User: The target is the RQC P-site tRNA stabilizing factor from Helicobacter: MRVDKFINTANIVKKRSLAQDMCESGVVFVNGSVVKSSRNVKIGDVIELKYLNGTKRYRVLEIPILKSIPKSQSQRYAIEI
The starting binder is a nanobody: QVQLQESGGGLVQPGGSLRLSCAASGYPISDAYMNWVRQAPGEGREWVSGIYPSNGATYYADSVKGRFTIARDNVKNTLYLLMDSLKSDDTAVYYCARIDVDYESGTLRKYWGQGTQVTVSS

A model of the two together, with the target as the first chain:
């Protein structure tokens, strides 16, 4: 699954367009490397988001099959570390 | 008010070098995530390099790693891109950018300069 889709589907970033714009702006890292929005993520990957006030880090736990995930299930797919 | 002005672009032969400059005003560049972004003719904007404010860590797109160096001079409040081993694929307008992503509001704000043209041609 593309990283821009994953962070949106897992409710890390509310809008898909923001997730894409973050990737194109060099604020999304996977396993310590900046990535384009098309990068596929896998279980065990560490995603970093470079926010103004600090970096948020998430471990990928599961890849969603569904197009949308209830917010109550977000922790099944990614957990903040 | 944030203002960014790029300079140092030009025509260069393959294998050549250039140094781009970006004079910033309205804020200390050490307080912001400062970036270089380029746009080739007929293409979208491509992120090139960034320097993070807190620790000064530098980041590069795979297409420029080992050839380009981002740097900042906090006294002159100026961002640099040192470009070596230039290729025709590097031909683009290069923009200096401040990129703010706010976690609480979920917003992304970008501040751009006017751009400077880099042309790599024999």
């Amino acid at each position: 699954m593309r990283v821009d889709k994953f962070i949106n589907t897992a409710n890390i970033v509310k809008k898909r367009s923001l997730a894409q714009d973050m990737c194109e702006s060099g604020v999304v890292f996977v396993n310590g490397s900046v990535v384009k929005s098309s990068r596929n993520v896998k279980i065990g990957d560490v995603i970093e988001l470079k926010y103004l006030n600090g970096t948020k880090r998430y471990r990928v736990l599961e890849i969603p099959i569904l197009k949308s995930i209830p917010k109550s299930q977000s922790q099944r797919y990614a957990i903040e570390i | 008010q944030v203002q960014l002005q790029e300079s140092g672009g030009g025509l260069v032969q393959p294998g050549g070098s250039l140094r781009l400059s970006c004079a910033a005003s309205g804020y200390p560049i050490s307080d912001a995530y400062m970036n270089w972004v380029r746009q080739a003719p007929g293409e979208g904007r491509e992120w090139v390099s960034g320097i993070y404010p807190s620790n000064g860590a530098t980041y590069y797109a795979d297409s420029v790693k080992g050839r380009f160096t981002i740097a900042r001079d906090n006294v002159k409040n100026t961002l640099y891109l040192l470009m070596d081993s230039l290729k025709s694929d590097d031909t683009a307008v290069y923009y200096c950018a401040r990129i703010d992503v706010d976690y609480e509001s979920g917003t992304l704000r970008k501040y751009w300069g006017q751009g400077t043209q880099v042309t790599v041609s024999s």
Where do they meet?

Advisor: All structures and binding effects here are inferred by computation, not observed. Numbering is sequential along each chain, not an antibody scheme. The nanobody's CDR3 covers the target helix carrying L18, D21, M22 and S25 and reaches target Y51, L52 and K56. Binder Y33 (CDR1), W47 (framework), Y52 and Y59 (CDR2) gather around target G26, V27, F29 and K50. The best design so far is our reference.

User: True or false: the I99->R/Y103->F variant and the reference bind about equally?

Advisor: False; predicted binding is worse. R99 adds a hydrogen bond to target S25, but F103 keeps only target Y51, losing K56. Binder Y33 and V101 also lose hydrogen bonds to the target backbone. Either replacement could be responsible.

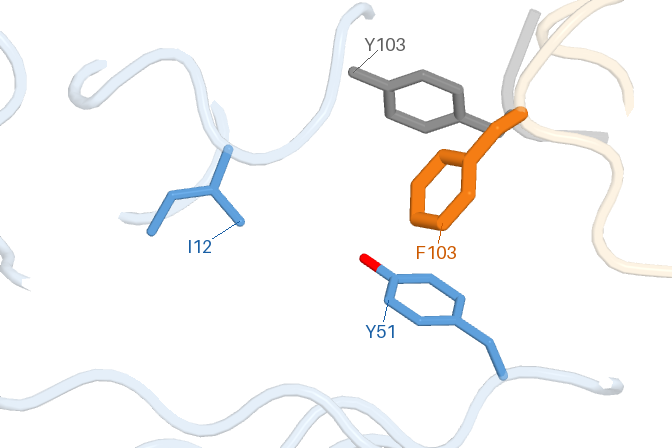
Y103->F near target I12 and Y51, with the old binder laid onto the new pose (old side chain gray, new orange, target blue). Throughout, dashed lines are the polar contacts of just the one model drawn; a bond that most other predictions lack is treated as absent in the text.

User: Is Y33->E/Y52->N/Y59->F worth synthesizing for tighter binding?

Advisor: No, it is predicted to bind far worse. The tyrosines rest against target V27, F29 and K50 and hydrogen-bond to the G26 and Y51 backbone. The variant cannot be placed reliably, so its contacts are unknown.

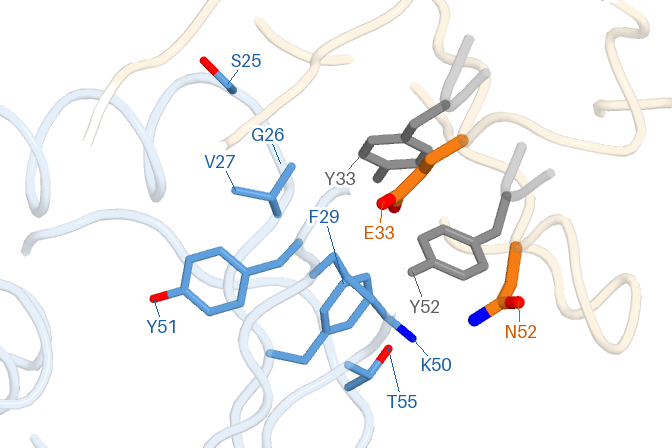
Y33->E/Y52->N near target G26, V27, K50 and Y51.

User: Is I99->Y neutral for binding?

Advisor: No, it is modelled as detrimental. Both side chains touch target S25, but binder L108 loses target L18, suggesting that the larger ring disturbs CDR3.

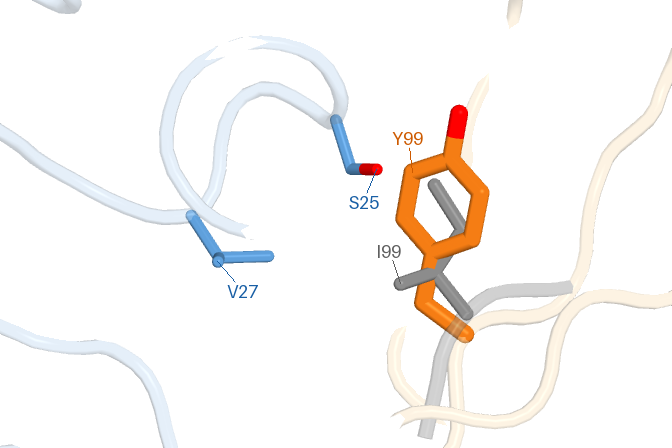
I99->Y beside target S25 and V27.

User: Does T58->P tend to improve or spoil binding?

Advisor: Neither, by prediction. This CDR2 position has no lasting target contact with either side chain, and the reference stays.

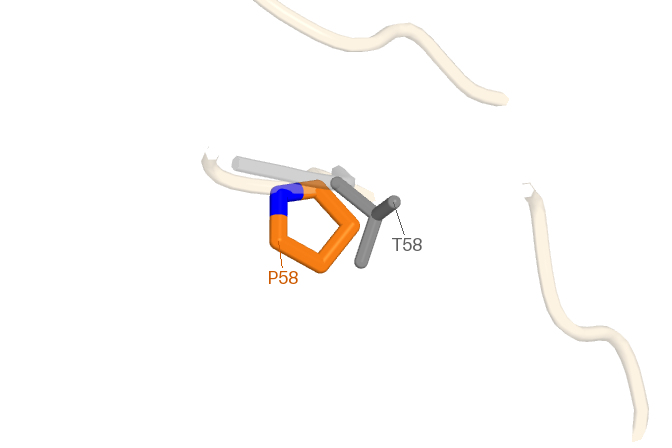
T58->P, with no target residue close enough to draw.

User: Does I99->A weaken or strengthen binding?

Advisor: It weakens predicted binding. Alanine hardly reaches target S25, binder K110 loses its hydrogen bond there, and binder L108 leaves target M22. Since tyrosine also hurts, isoleucine's size and shape probably matter.

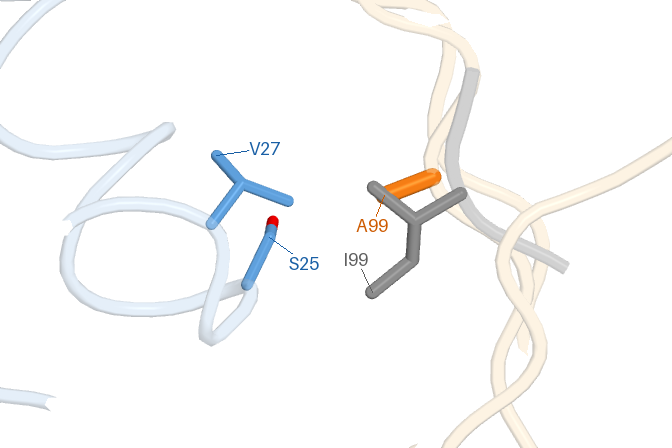
I99->A beside target S25 and V27.

User: True or false: Y52->N/Y59->E binds about as well as the reference?

Advisor: False; computed binding is far worse, with no dependable structure. The variant removes both rings lying against target K50, one also covering F29, which plausibly costs useful packing.

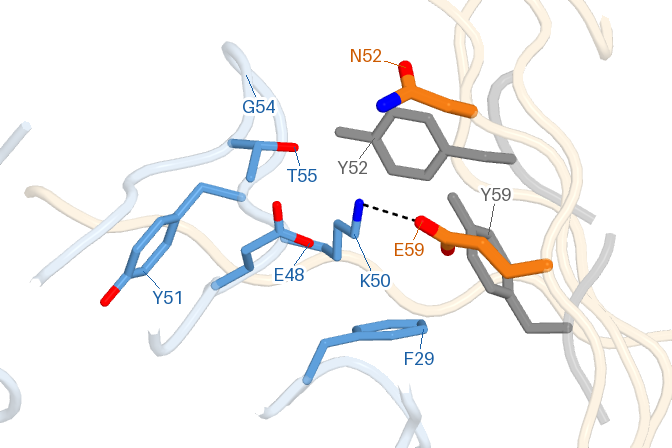
Y52->N/Y59->E near target F29, K50 and Y51.

User: Is T58->A/Y103->E/G106->Q worth making if I want tighter binding?

Advisor: Likely yes; it is predicted to bind better and becomes the reference. E103 preserves the tyrosine's contacts with target Y51 and K56 and adds a salt bridge to that lysine. Where glycine only grazes target L18, Q106 lies against L18 and K14 and hydrogen-bonds to the K14 backbone. Binder D100 gains target L52, while position 58 still has no steady contact. This variant cannot apportion the credit.

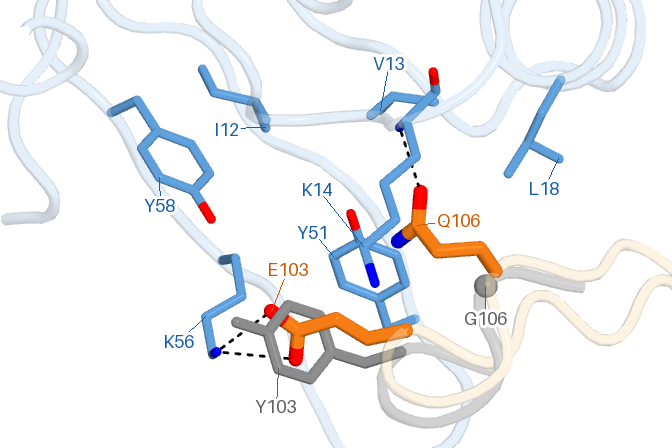
Y103->E/G106->Q near target K14, L18, Y51 and K56.

User: Is Y33->F/I99->L a neutral change?

Advisor: No, predicted binding falls. F33 keeps target V27 but lacks the hydroxyl for bonding to the G26 backbone. L99 still touches target S25, yet binder K110 loses its bond there and binder D100 loses target L52.

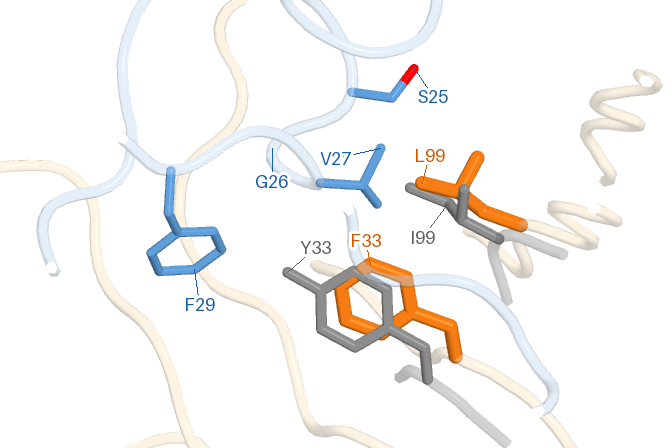
Y33->F/I99->L near target S25, G26 and V27.

User: Does L108->I improve or spoil binding?

Advisor: It improves modelled binding and is carried forward. Position 108 keeps target D21 and trades M22 for L18, while binder Y33 gains a hydrogen bond to the target S25 backbone. Branching nearer the backbone may seat CDR3 better on the helix.

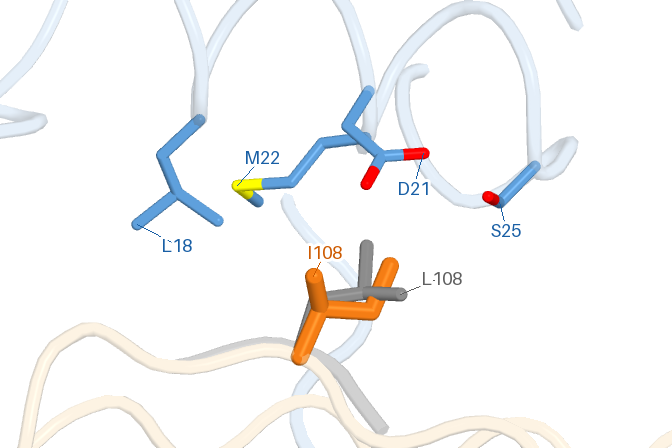
L108->I beside target L18, D21, M22 and S25.

User: Does I99->R/Q106->L weaken or strengthen binding?

Advisor: It is expected to weaken it greatly, and no trustworthy pose emerges. Leucine cannot supply glutamine's hydrogen bond to target K14, and arginine may fit poorly by target S25.

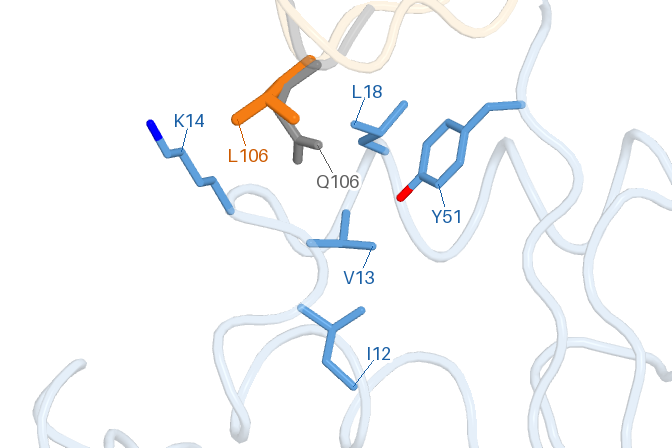
Q106->L near target K14, L18 and Y51.

User: True or false: E103->L/Q106->D roughly matches the reference?

Advisor: False; predicted binding is far worse. L103 still touches target Y51 and K56 but loses the salt bridge. D106 hydrogen-bonds to the target backbone at K15 as well as K14. The lost charge pair, or the cost of partly burying aspartate, could explain the drop.

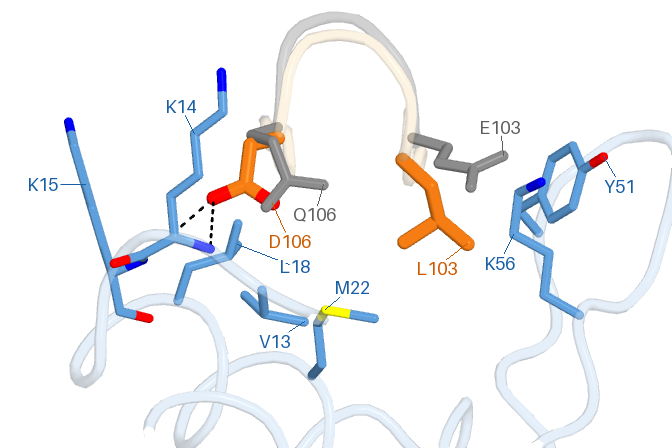
E103->L/Q106->D near target K14, K15, Y51 and K56.

User: Is Y59->K worth synthesizing for a tighter binder?

Advisor: No, computed binding is far worse. Lysine still reaches target F29, so the contacts alone don't explain it. A flexible, charged chain probably suits that aromatic surface less than a ring does.

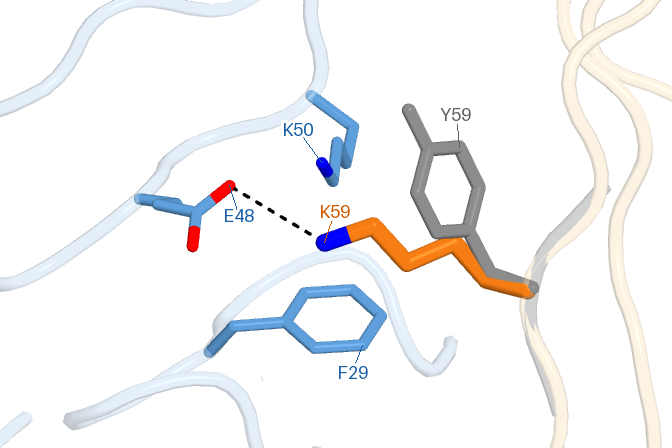
Y59->K near target F29, E48 and K50, with the old binder laid onto the new pose.

User: Is Y33->F/Y59->E/I108->M neutral?

Advisor: No, it is predicted to be very detrimental. M108 adds target M22 and S25 to L18 and D21, but F33 loses the bonds to the target backbone, and E59 sets a charge against target F29. That charge is a suspect, given Y59->K.

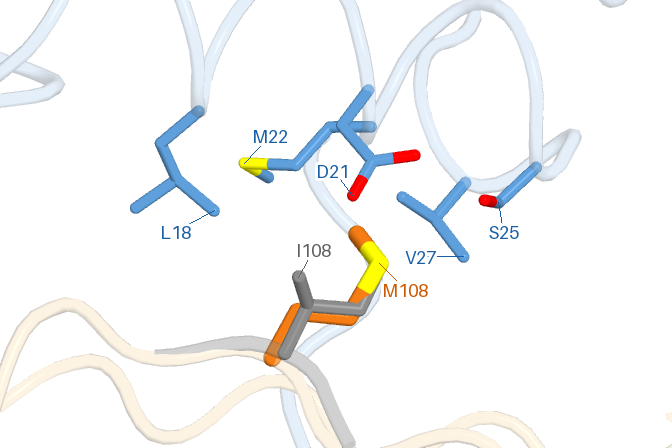
I108->M beside target L18, D21, M22 and S25.

User: Does Q106->F/K110->Y tend to improve or spoil binding?

Advisor: It badly spoils predicted binding and leaves the pose uncertain. Phenylalanine lacks the amide that bonds to target K14, and tyrosine lacks the charge that pairs with target D21.

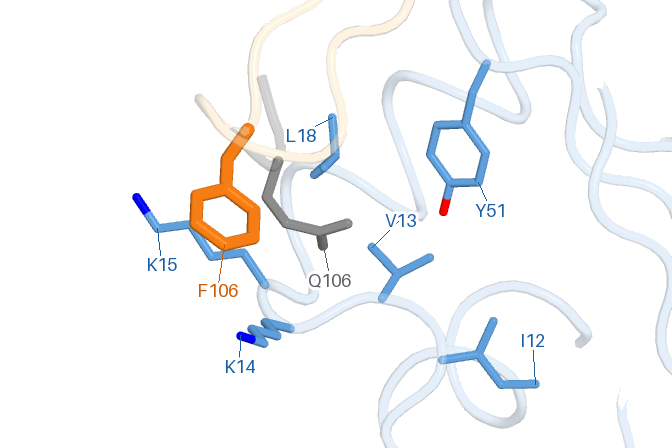
Q106->F near target K14, K15 and L18.

User: Does D102->I/T107->W weaken or strengthen binding?

Advisor: It weakens modelled binding. Position 102 goes from brushing target Y51 to resting on L52, while W107, like threonine, scarcely meets target L18. Binder Y33, W47 and Y52 gain contacts, but Y33 loses its bonds to target S25 and G26, suggesting a less favorable seating.

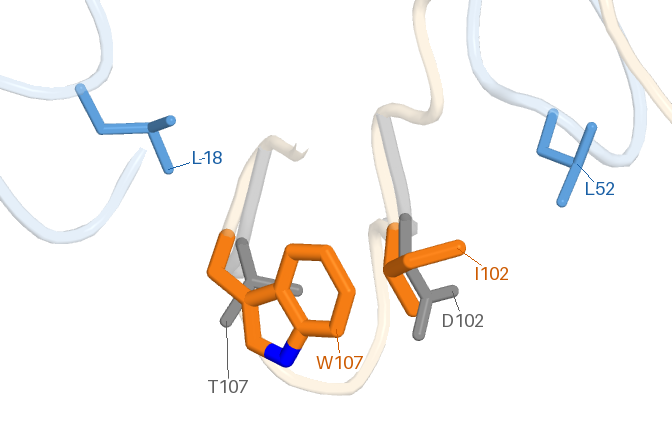
D102->I/T107->W near target L18 and L52.

User: True or false: Y33->F/Y59->H and the reference bind about equally?

Advisor: True, by prediction, and the reference stays. F33 loses the hydrogen bonds but lies against target G26 and V27, and H59 keeps a ring on target F29. The Y33 hydroxyl thus seems dispensable, at least in this pairing.

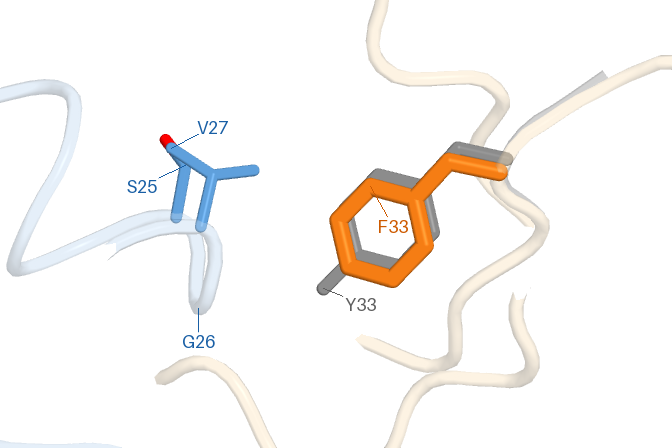
Y33->F beside target S25, G26 and V27.

User: Is Q106->L alone worth making for tighter binding?

Advisor: No, expect far worse binding. Leucine retains contact with target K14 and L18, and binder I108 gains target M22, but the hydrogen bond to the K14 backbone disappears. This single replacement suggests that glutamine's amide matters beyond filling space.

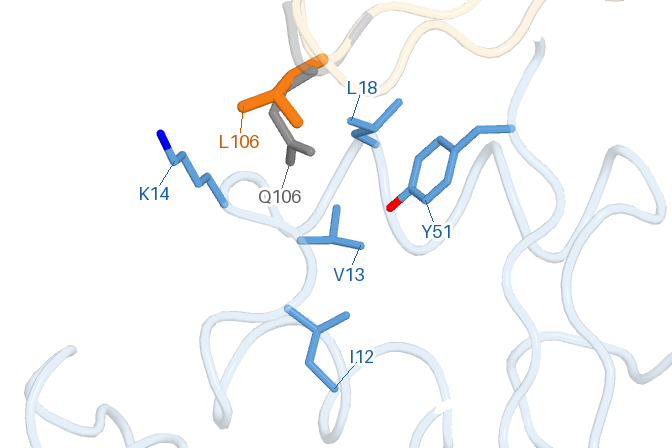
Q106->L near target V13, K14 and L18.

User: Is S54->G/D102->S neutral for binding?

Advisor: No, it is predicted to be beneficial and becomes the reference. Position 54 in CDR2 still has no steady target contact, and position 102 still only skims target Y51. The contacts don't explain the gain.

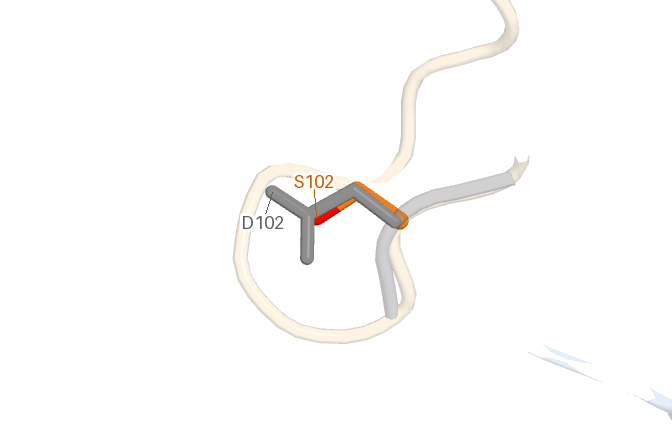
D102->S, with no target residue close enough to draw.

User: Does Y33->L/V101->Y improve or spoil binding?

Advisor: It severely spoils computed binding. L33 hardly reaches target V27 and loses its bonds to the target backbone, as do binder W47 and Y52. Y101 keeps the backbone bond with target L52 but trades V27 for L18. Either the missing ring or the added bulk may unsettle the fit.

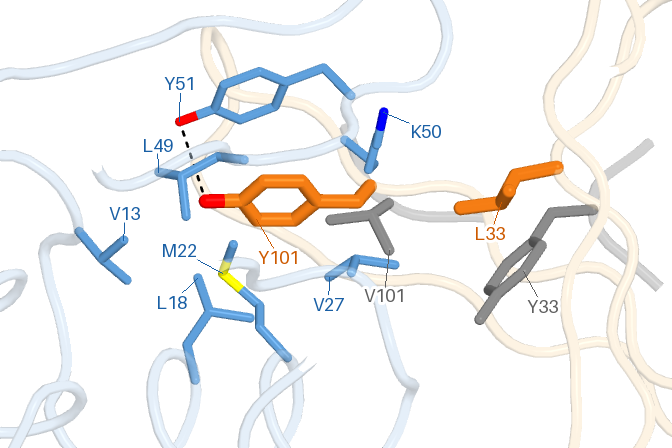
Y33->L/V101->Y near target L18, M22, V27 and Y51.

User: Which design is best overall?

Advisor: The one carrying S54->G/T58->A/D102->S/Y103->E/G106->Q/L108->I, which has a confidently modelled interface and far better predicted binding than the start: QVQLQESGGGLVQPGGSLRLSCAASGYPISDAYMNWVRQAPGEGREWVSGIYPGNGAAYYADSVKGRFTIARDNVKNTLYLLMDSLKSDDTAVYYCARIDVSEESQTIRKYWGQGTQVTVSS

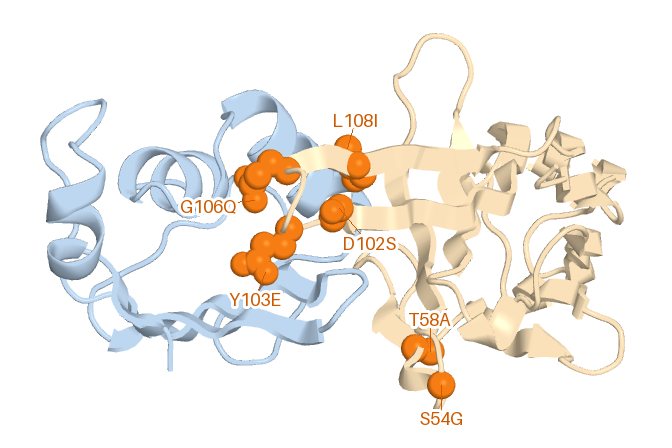
The final complex, target pale blue and binder pale orange, with side chains that differ from the start as orange spheres.

User: What does this target want from a binder?

Advisor: The predictions favor compact, branched hydrophobic side chains along the target helix: binder I99 on target S25, V101 on M22 and nearby V27 and Y51, and I108 on L18 and D21. V101 also pairs its backbone with target L52.

Around these, they favor matched polar groups: a neutral amide at binder 106 for the target K14 backbone, an acid at 103 for target K56, and lysine at 110 for target D21. Of those, only 106 is tested alone.

They also favor rings at binder 33, 52 and 59, facing target V27, K50 and F29 respectively, alongside the unvaried W47. Glycine at binder 54 and serine at 102 help as a pair, for unclear reasons. In the binder, the predictions argue against charge at 59, leucine at 106, shrinking or enlarging I99, and stripping away the aromatic rings.